The target was peptide deformylase: MAQLNIRTEHDPALRKKSRPVTEITQRIRTLLDDMLETMRAADGVGLAAPQVGVLRRIVVIEVTPGEVLELINPKILAQSGEMTGLEGCLSVPGKQGVVKRPSFVRVEALDRNGVMQTYEGTELLARCLCHEIDHLDGILYTDKAEKIIYPDEDGEYSEDDET

The starting nanobody, numbered sequentially along its chain, was: QVQLQESGGGLVQPGGSLRLSCAASGRIDELNLMSWFRQAPGKEREFVAVASAFLSPPFYADSVQGRFTVSRDDAKNTVYLQMNSLKPEDTAVYYCAILEVDDDPRVYRYWGQGTQVTVSS

Predicted complex (target, then binder):
Amino acid sequence: MAQLNIRTEHDPALRKKSRPVTEITQRIRTLLDDMLETMRAADGVGLAAPQVGVLRRIVVIEVTPGEVLELINPKILAQSGEMTGLEGCLSVPGKQGVVKRPSFVRVEALDRNGVMQTYEGTELLARCLCHEIDHLDGILYTDKAEKIIYPDEDGEYSEDDET
Amino acid sequence: QVQLQESGGGLVQPGGSLRLSCAASGRIDELNLMSWFRQAPGKEREFVAVASAFLSPPFYADSVQGRFTVSRDDAKNTVYLQMNSLKPEDTAVYYCAILEVDDDPRVYRYWGQGTQVTVSS
């Protein structure tokens, strides 16, 4: 169908807790399709429904091109490890954050056919899963960042410091 | 440790187009931020654009929004800046930069040598 409007960080919708999907209707399947189109058009690898103004517990992820995950009512069952890295967000243009995430997560969620699936994510997928599920609880990466990087910011260290 | 080399600069008429390239030595991590900056004579260096990265959408300075497009080709370790509808005000040395973060965390930025873009009739 259509490319949806992505809400930005000061929109109150991004701070609300999303409600579970109780019935997977054609409207929900159309939303999944529209979210994927919207995410790809914005050059993103993850998108949560609150980011397009729909307060339902729905996430789409495509960390690896062509490997789409559609998560309805996702729940983190387990997590372990730690990794540090940069994160941005389609809803927080112009800045990134240094964020620590679990290096492994196990998530269960319904797919578009209402079948419960279990996903195990590591590295980039683990980061994306945590990031997108946080959106469903009104949490932005900026809440968790140890440091925010602005576009014109020089680094704290340079190659000169190592030589 | 990462070395950057810009190319593709030159002289162009107002309204014209140029495509800048920035080649990196070695593999570019998907989490690294790759950016373009520019510095006009007598002015401070200013941000132009940052390419999309993991969870990080592309972003442009207001002065170039809609005219410039940044992209990256990780297979070639290269970032590009497509500059359309060029104006005399775009005249500057254009620099490529990479920003990395380690586990500490420490934040590093590495700069290329720059390539001159001149927009003049």

Nothing was tested at the bench; every structure and every effect on binding was a model's prediction.

In step 1, the replacements S52R, P57M, F59V and D103N rendered the binder less potent, by prediction, than the starting design, which remained the reference. In CDR2, Arg52 formed a salt bridge with target Asp43, but the small Val59 could not reach target Pro93, Gly94 and Pro151 as phenylalanine had. The pose shifted, and binder Phe54 left target Val45 and Val63. Lost packing may have outweighed the new charge pair.

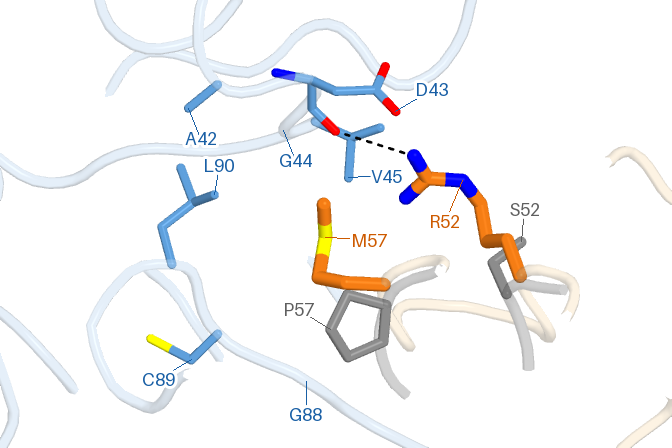
P57M and S52R near target Asp43, Gly88 and Leu90, with the old binder laid onto the new pose, old side chains gray, new ones orange and target residues blue. Each close-up shows one of several predicted models, with close polar atoms joined by dashes; a bond that most other predictions lack is treated as absent in the text.

The way I saw it, step 2, with E30P, L33I and L55G, was a large loss for predicted binding. No reliable pose emerged. Binder Leu55 had nestled against target Val45, Glu87, Gly88 and His131, and glycine, having no side chain, probably left that space empty.

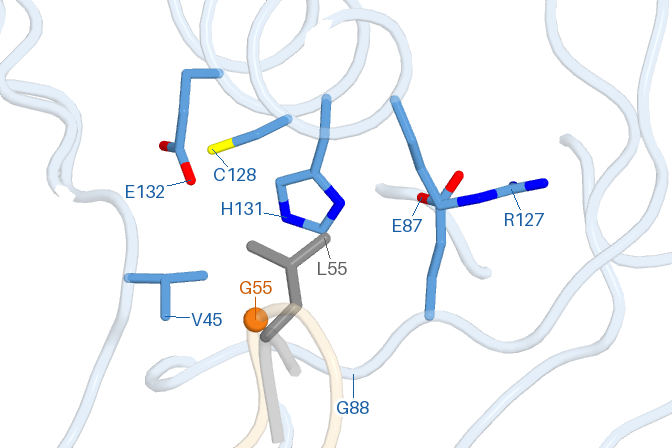
L55G beside target Val45, Glu87 and His131.

Let's talk about step 3: S56R, D102E and Y108W. Together they badly hurt predicted binding, and the binder's placement became uncertain. Its Ser56 had hydrogen-bonded to target Gln96, perhaps in a space too tight for arginine, though the bulkier Trp108 could also have disturbed packing on target Tyr157.

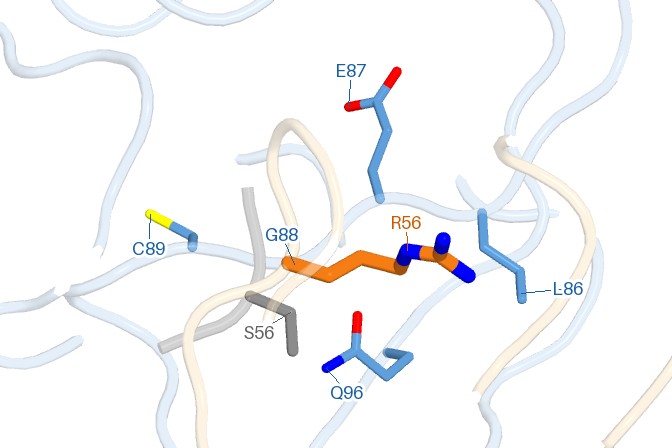
S56R beside target Gly88, Cys89 and Gln96.

Against the reference, step 4's L33I, S56G and D103E likely won on binding. In CDR1, Leu33 had touched target Leu86 and Gln96; in a shifted pose, Ile33 kept Gln96 and reached the nonpolar Ile149 and Pro151. Gly56 gave up serine's hydrogen bond, but the backbone of binder Ala51 now bonded to target Gln96. Glu103 made no lasting contact. No replacement could be credited alone, and all three entered the new reference.

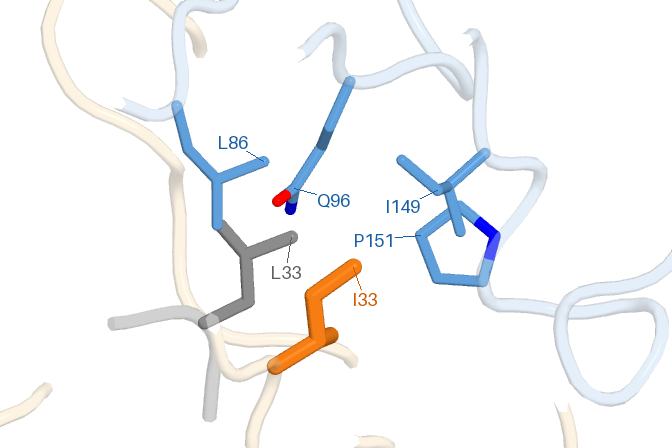
L33I among target Leu86, Gln96, Ile149 and Pro151.

For the step 5 variant, with L55R, L99N, D102W and Y108K, the computed strength of binding shrank sharply. The model found no dependable pose. Arginine put a charge where binder Leu55 had packed against target Val45 and Cys128, while tryptophan removed the salt bridge from binder Asp102 to target Lys147. Either could have been costly.

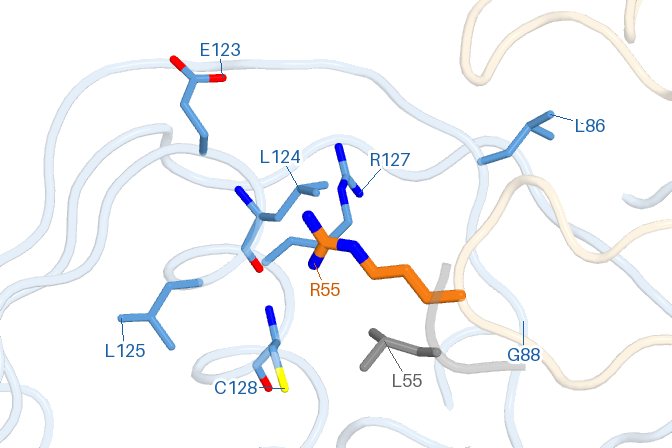
L55R near target Leu124, Arg127 and Cys128, with the variant laid onto the earlier pose.

Step 6 evaluated F54I, P57L and Y108K. This binder was predicted to bind far more weakly than the reference. Its Phe54 had filled a largely nonpolar pocket of target Val45, Val63, Leu124, Arg127 and Cys128; Ile54, in a shifted pose, kept only Arg127. Lys108 also lost tyrosine's hydrogen bond to the backbone of target Pro151. The pocket seemed to suit a flat ring better than a short, branched chain.

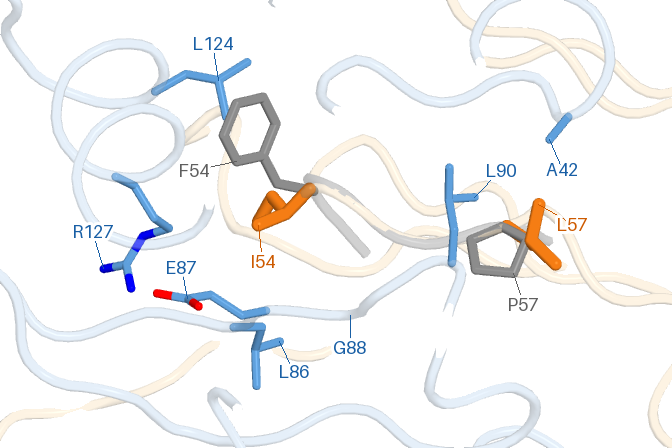
F54I and P57L near target Leu90, Leu124 and Arg127.

In step 7, P57G, E100L, R106K and V107L rendered the binder more potent in the model. In CDR3, Val107 had only grazed the target. As the pose shifted, the longer Leu107 settled against target Lys147, Ile149 and Tyr157 and made a backbone hydrogen bond with Ser158. Binder Arg106 had sat near the like-charged target Lys147, whereas Lys106 stayed clear. Gly57 and Leu100 made little or no contact. Better packing and less repulsion plausibly helped, and the reference took on all four replacements.

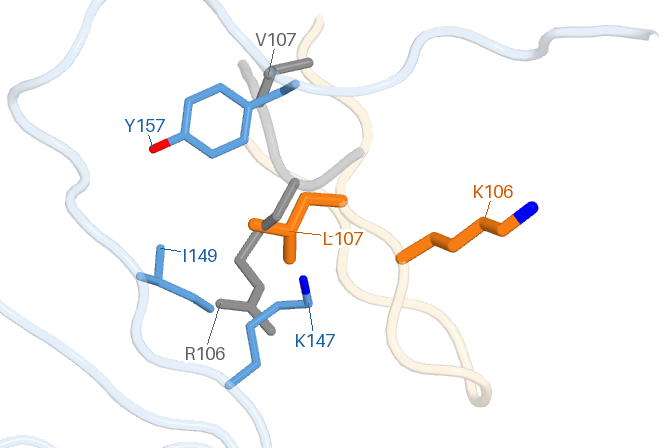
V107L and R106K beside target Lys147, Ile149 and Tyr157, with the old binder laid onto the new pose.

As I saw it, step 8's A53V, F54W, L107T and R109N were a heavy loss for computed binding. The binder moved, and Trp54, perhaps too large for phenylalanine's pocket, lay on target Gly85 and Leu86 instead. Thr107 gave up leucine's packing partners, and Asn109 lost arginine's hydrogen bonds to the target backbone at Pro151, Glu153 and Asp154.

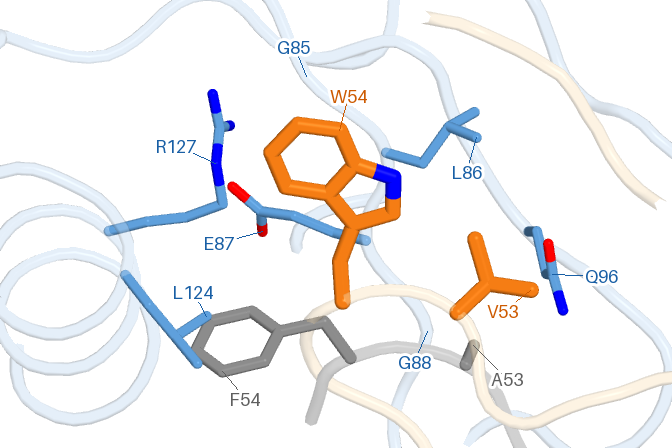
F54W and A53V near target Gly85, Leu86 and Gln96.

Let's turn to step 9: F54L, L55Y, L107M and Y108F. These hurt predicted binding severely, leaving no trustworthy pose. The binder's neighboring Phe54 and Leu55 had both packed on target Val45 and Cys128, so shrinking one while enlarging the other may have spoiled their shared fit.

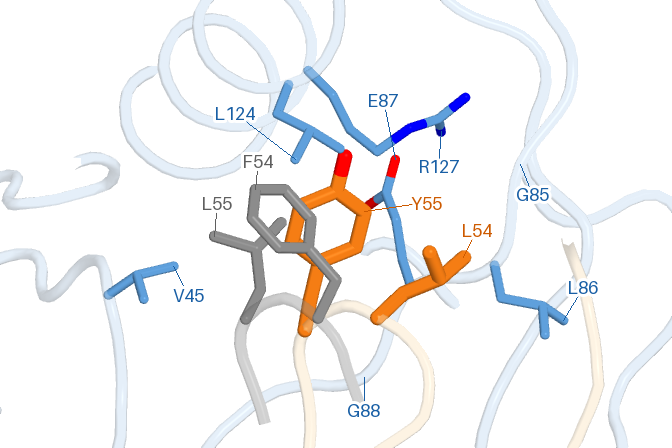
L55Y and F54L near target Val45, Glu87 and Leu124, with the variant laid onto the earlier pose.

Against the reference, step 10's L31N, A53G, L55F and Y108W likely lost on binding, and by a wide margin. Phe55 spread onto target Leu124 and Arg127, while binder Phe54 lost Arg127 and its backbone bond to target Gly88, suggesting that the rings competed for room. The polar Asn31 merely brushed target Gly85 and Leu86, where leucine had packed, and Gly53 lost alanine's contact with target Gln96.

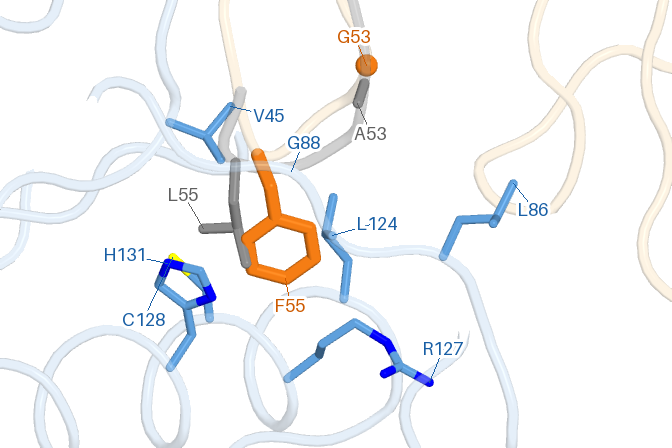
L55F and A53G near target Val45, Leu124 and Arg127.

For step 11's G57L, L107Y and Y108F variant, the predicted strength of binding fell steeply. Tyr107 kept target Tyr157 but lost Lys147, Ile149 and the backbone bond to Ser158. Leu57 added packing on target Gly88, Cys89 and Leu90, yet binder Phe54 lost its bond to Gly88. Extra bulk seemed to displace existing contacts.

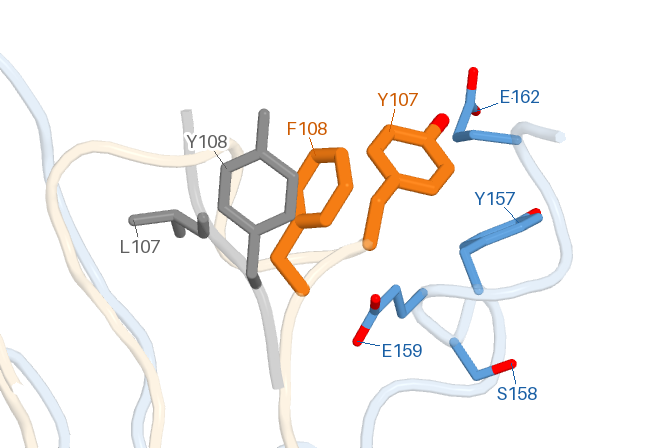
L107Y and Y108F near target Tyr157 and Glu159, with the old binder laid onto the new pose.

Step 12 evaluated E30P, N32S, L55N and L100Q. This binder was expected to bind more weakly than the reference. Asn55 hydrogen-bonded to target Glu132 and the backbone of Val45 and Gly46, but surrendered leucine's packing, including that on Cys128 and His131. The other new residues hardly met the target. Burying an amide costs it its bonds to water, which the new bonds may not have repaid.

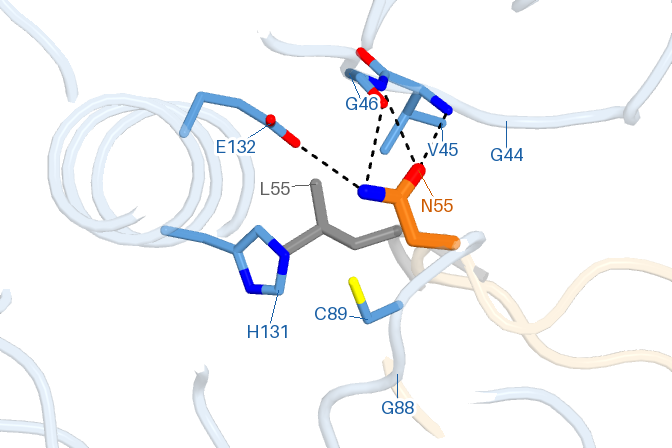
L55N near target Val45, Gly46 and Glu132.

In step 13, V50L, S52D, G57N and R109T rendered the binder far less potent, by prediction. Ser52 had hydrogen-bonded to target Asp43; Asp52, possibly repelled by the like charge, bonded to target Gln96 in a shifted pose. Thr109 still touched target Tyr157 but lacked arginine's long reach and its bonds to the target backbone.

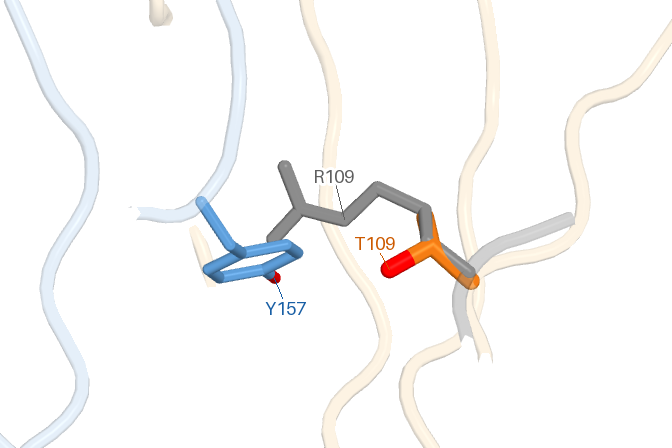
R109T beside target Tyr157, with the old binder laid onto the new pose.

To my eye, step 14's L99M, R109G and Y110E were a major loss for modelled binding. No convincing pose remained. Glycine removed binder Arg109's hydrogen-bonding side chain, and glutamate put a negative charge where binder Tyr110 had bonded to target Asp160. Both seemed ill suited to this acidic stretch of the target.

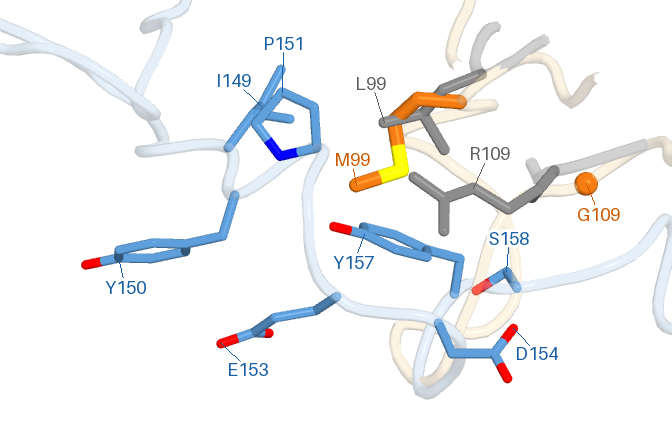
R109G and L99M near target Glu153, Asp154 and Tyr157, with the variant laid onto the earlier pose.

Let's talk about step 15: L31V, A51V, F59P and Y108G. They greatly hurt predicted binding, and the pose was unresolved. Valine shortened the side chain that had met target Gly85 and Leu86, while proline removed the ring resting on target Pro93 and Gly94. Proline and glycine may also have reshaped the binder's loops.

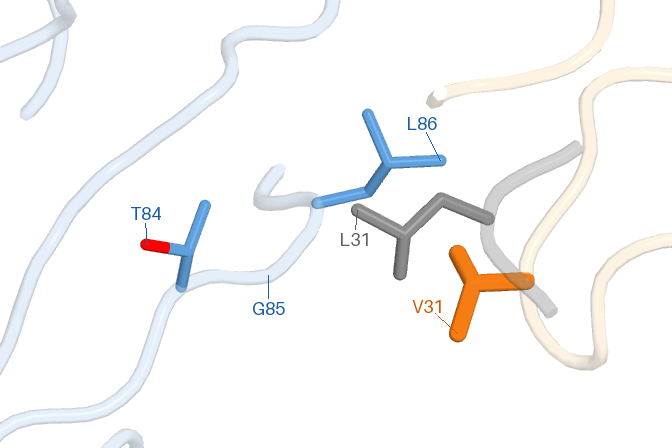
L31V near target Thr84, Gly85 and Leu86, with the variant laid onto the earlier pose.

Against the reference, step 16's G56R, P105V and Y108F likely lost heavily on binding. Arg56 packed on target Gly88, and Val105 kept proline's partners, target Val98 and Lys147. Phe108 slipped off target Ser158, while binder Arg109 and Tyr110 lost hydrogen bonds to target Pro151 and Asp160, respectively. These modest changes did not fully explain so large a drop.

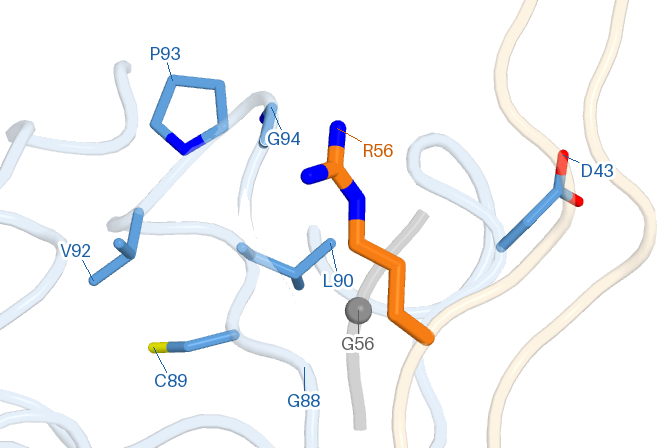
G56R near target Asp43, Gly88 and Leu90.

For step 17's I33N, S35G and Y110Q variant, the computed strength of binding shrank greatly. Asn33 hydrogen-bonded to target Gln96 but abandoned isoleucine's packing on Leu86, Ile149 and Pro151, probably a poor trade on so greasy a surface. Gln110 lost tyrosine's hold on target Asp160, and binder position 35 made no steady contact before or after.

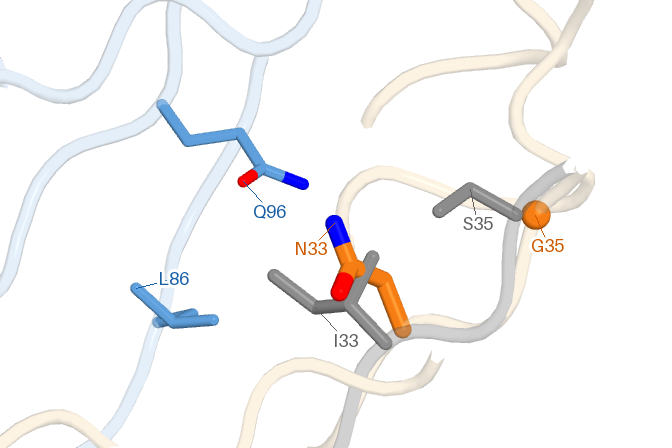
I33N and S35G near target Leu86 and Gln96, with the old binder laid onto the new pose.

Step 18 evaluated I33S, F54I and L55A. This binder was predicted to bind much more weakly than the reference and could not be placed with confidence. Each replacement trimmed a well-packed hydrophobic side chain, presumably loosening the fit around target Leu86, Val45 and Cys128 at once.

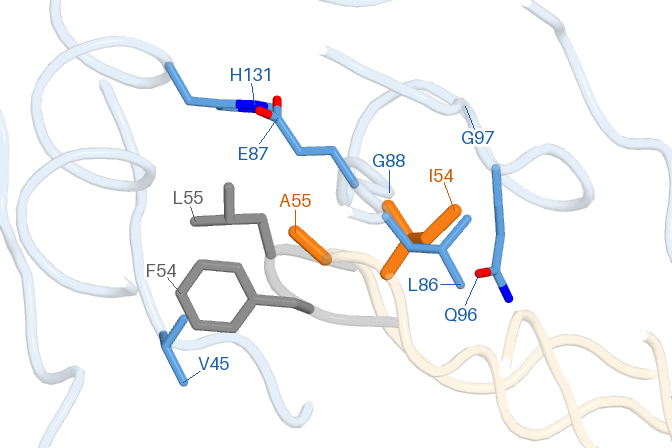
L55A and F54I near target Val45, Glu87 and His131, with the variant laid onto the earlier pose.

The best design was the one from step 7, carrying L33I, S56G, P57G, E100L, D103E, R106K and V107L. Its modelled interface was confident, and its predicted binding was far better than at the start.

Its sequence was: QVQLQESGGGLVQPGGSLRLSCAASGRIDELNIMSWFRQAPGKEREFVAVASAFLGGPFYADSVQGRFTVSRDDAKNTVYLQMNSLKPEDTAVYYCAILLVDEDPKLYRYWGQGTQVTVSS

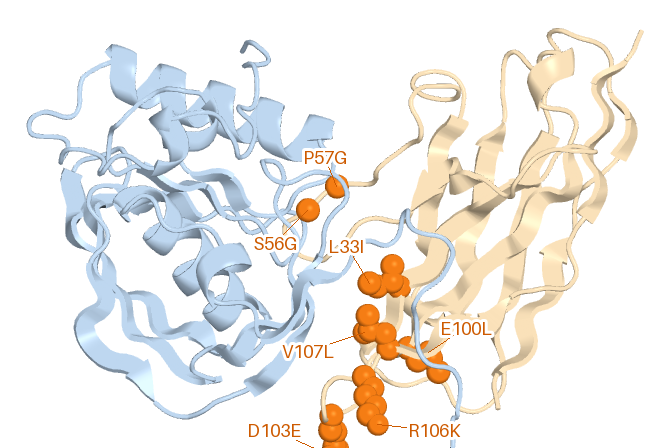
The whole final complex, with the target pale blue, the binder pale orange and side chains that differ from the start as orange spheres.

So what did this target want? Replacements always came in groups, so each preference is an inference. The predictions favored a closely fitted hydrophobic pair in CDR2: Phe54 in the pocket of target Val45, Val63 and Leu124, and Leu55 against target Cys128 and His131. Nearby, they favored glycines at binder positions 56 and 57, Ser52 bonding to target Asp43, and Phe59 over target Pro93.

They also favored medium-sized aliphatic side chains, the binder's Leu31, Ile33 and Leu107, across target Leu86, Ile149, Pro151 and Tyr157. The target's acidic tail was best met by hydrogen-bond donors and positive charge: CDR3 Arg109 and Tyr110, with framework Arg45 paired to target Asp154.

The things to avoid, by these predictions, were resizing binder residues 54 and 55, trading hydrophobic packing for polar bonds, shortening Arg109, and placing like charges opposite target Asp43, Lys147 or Asp160.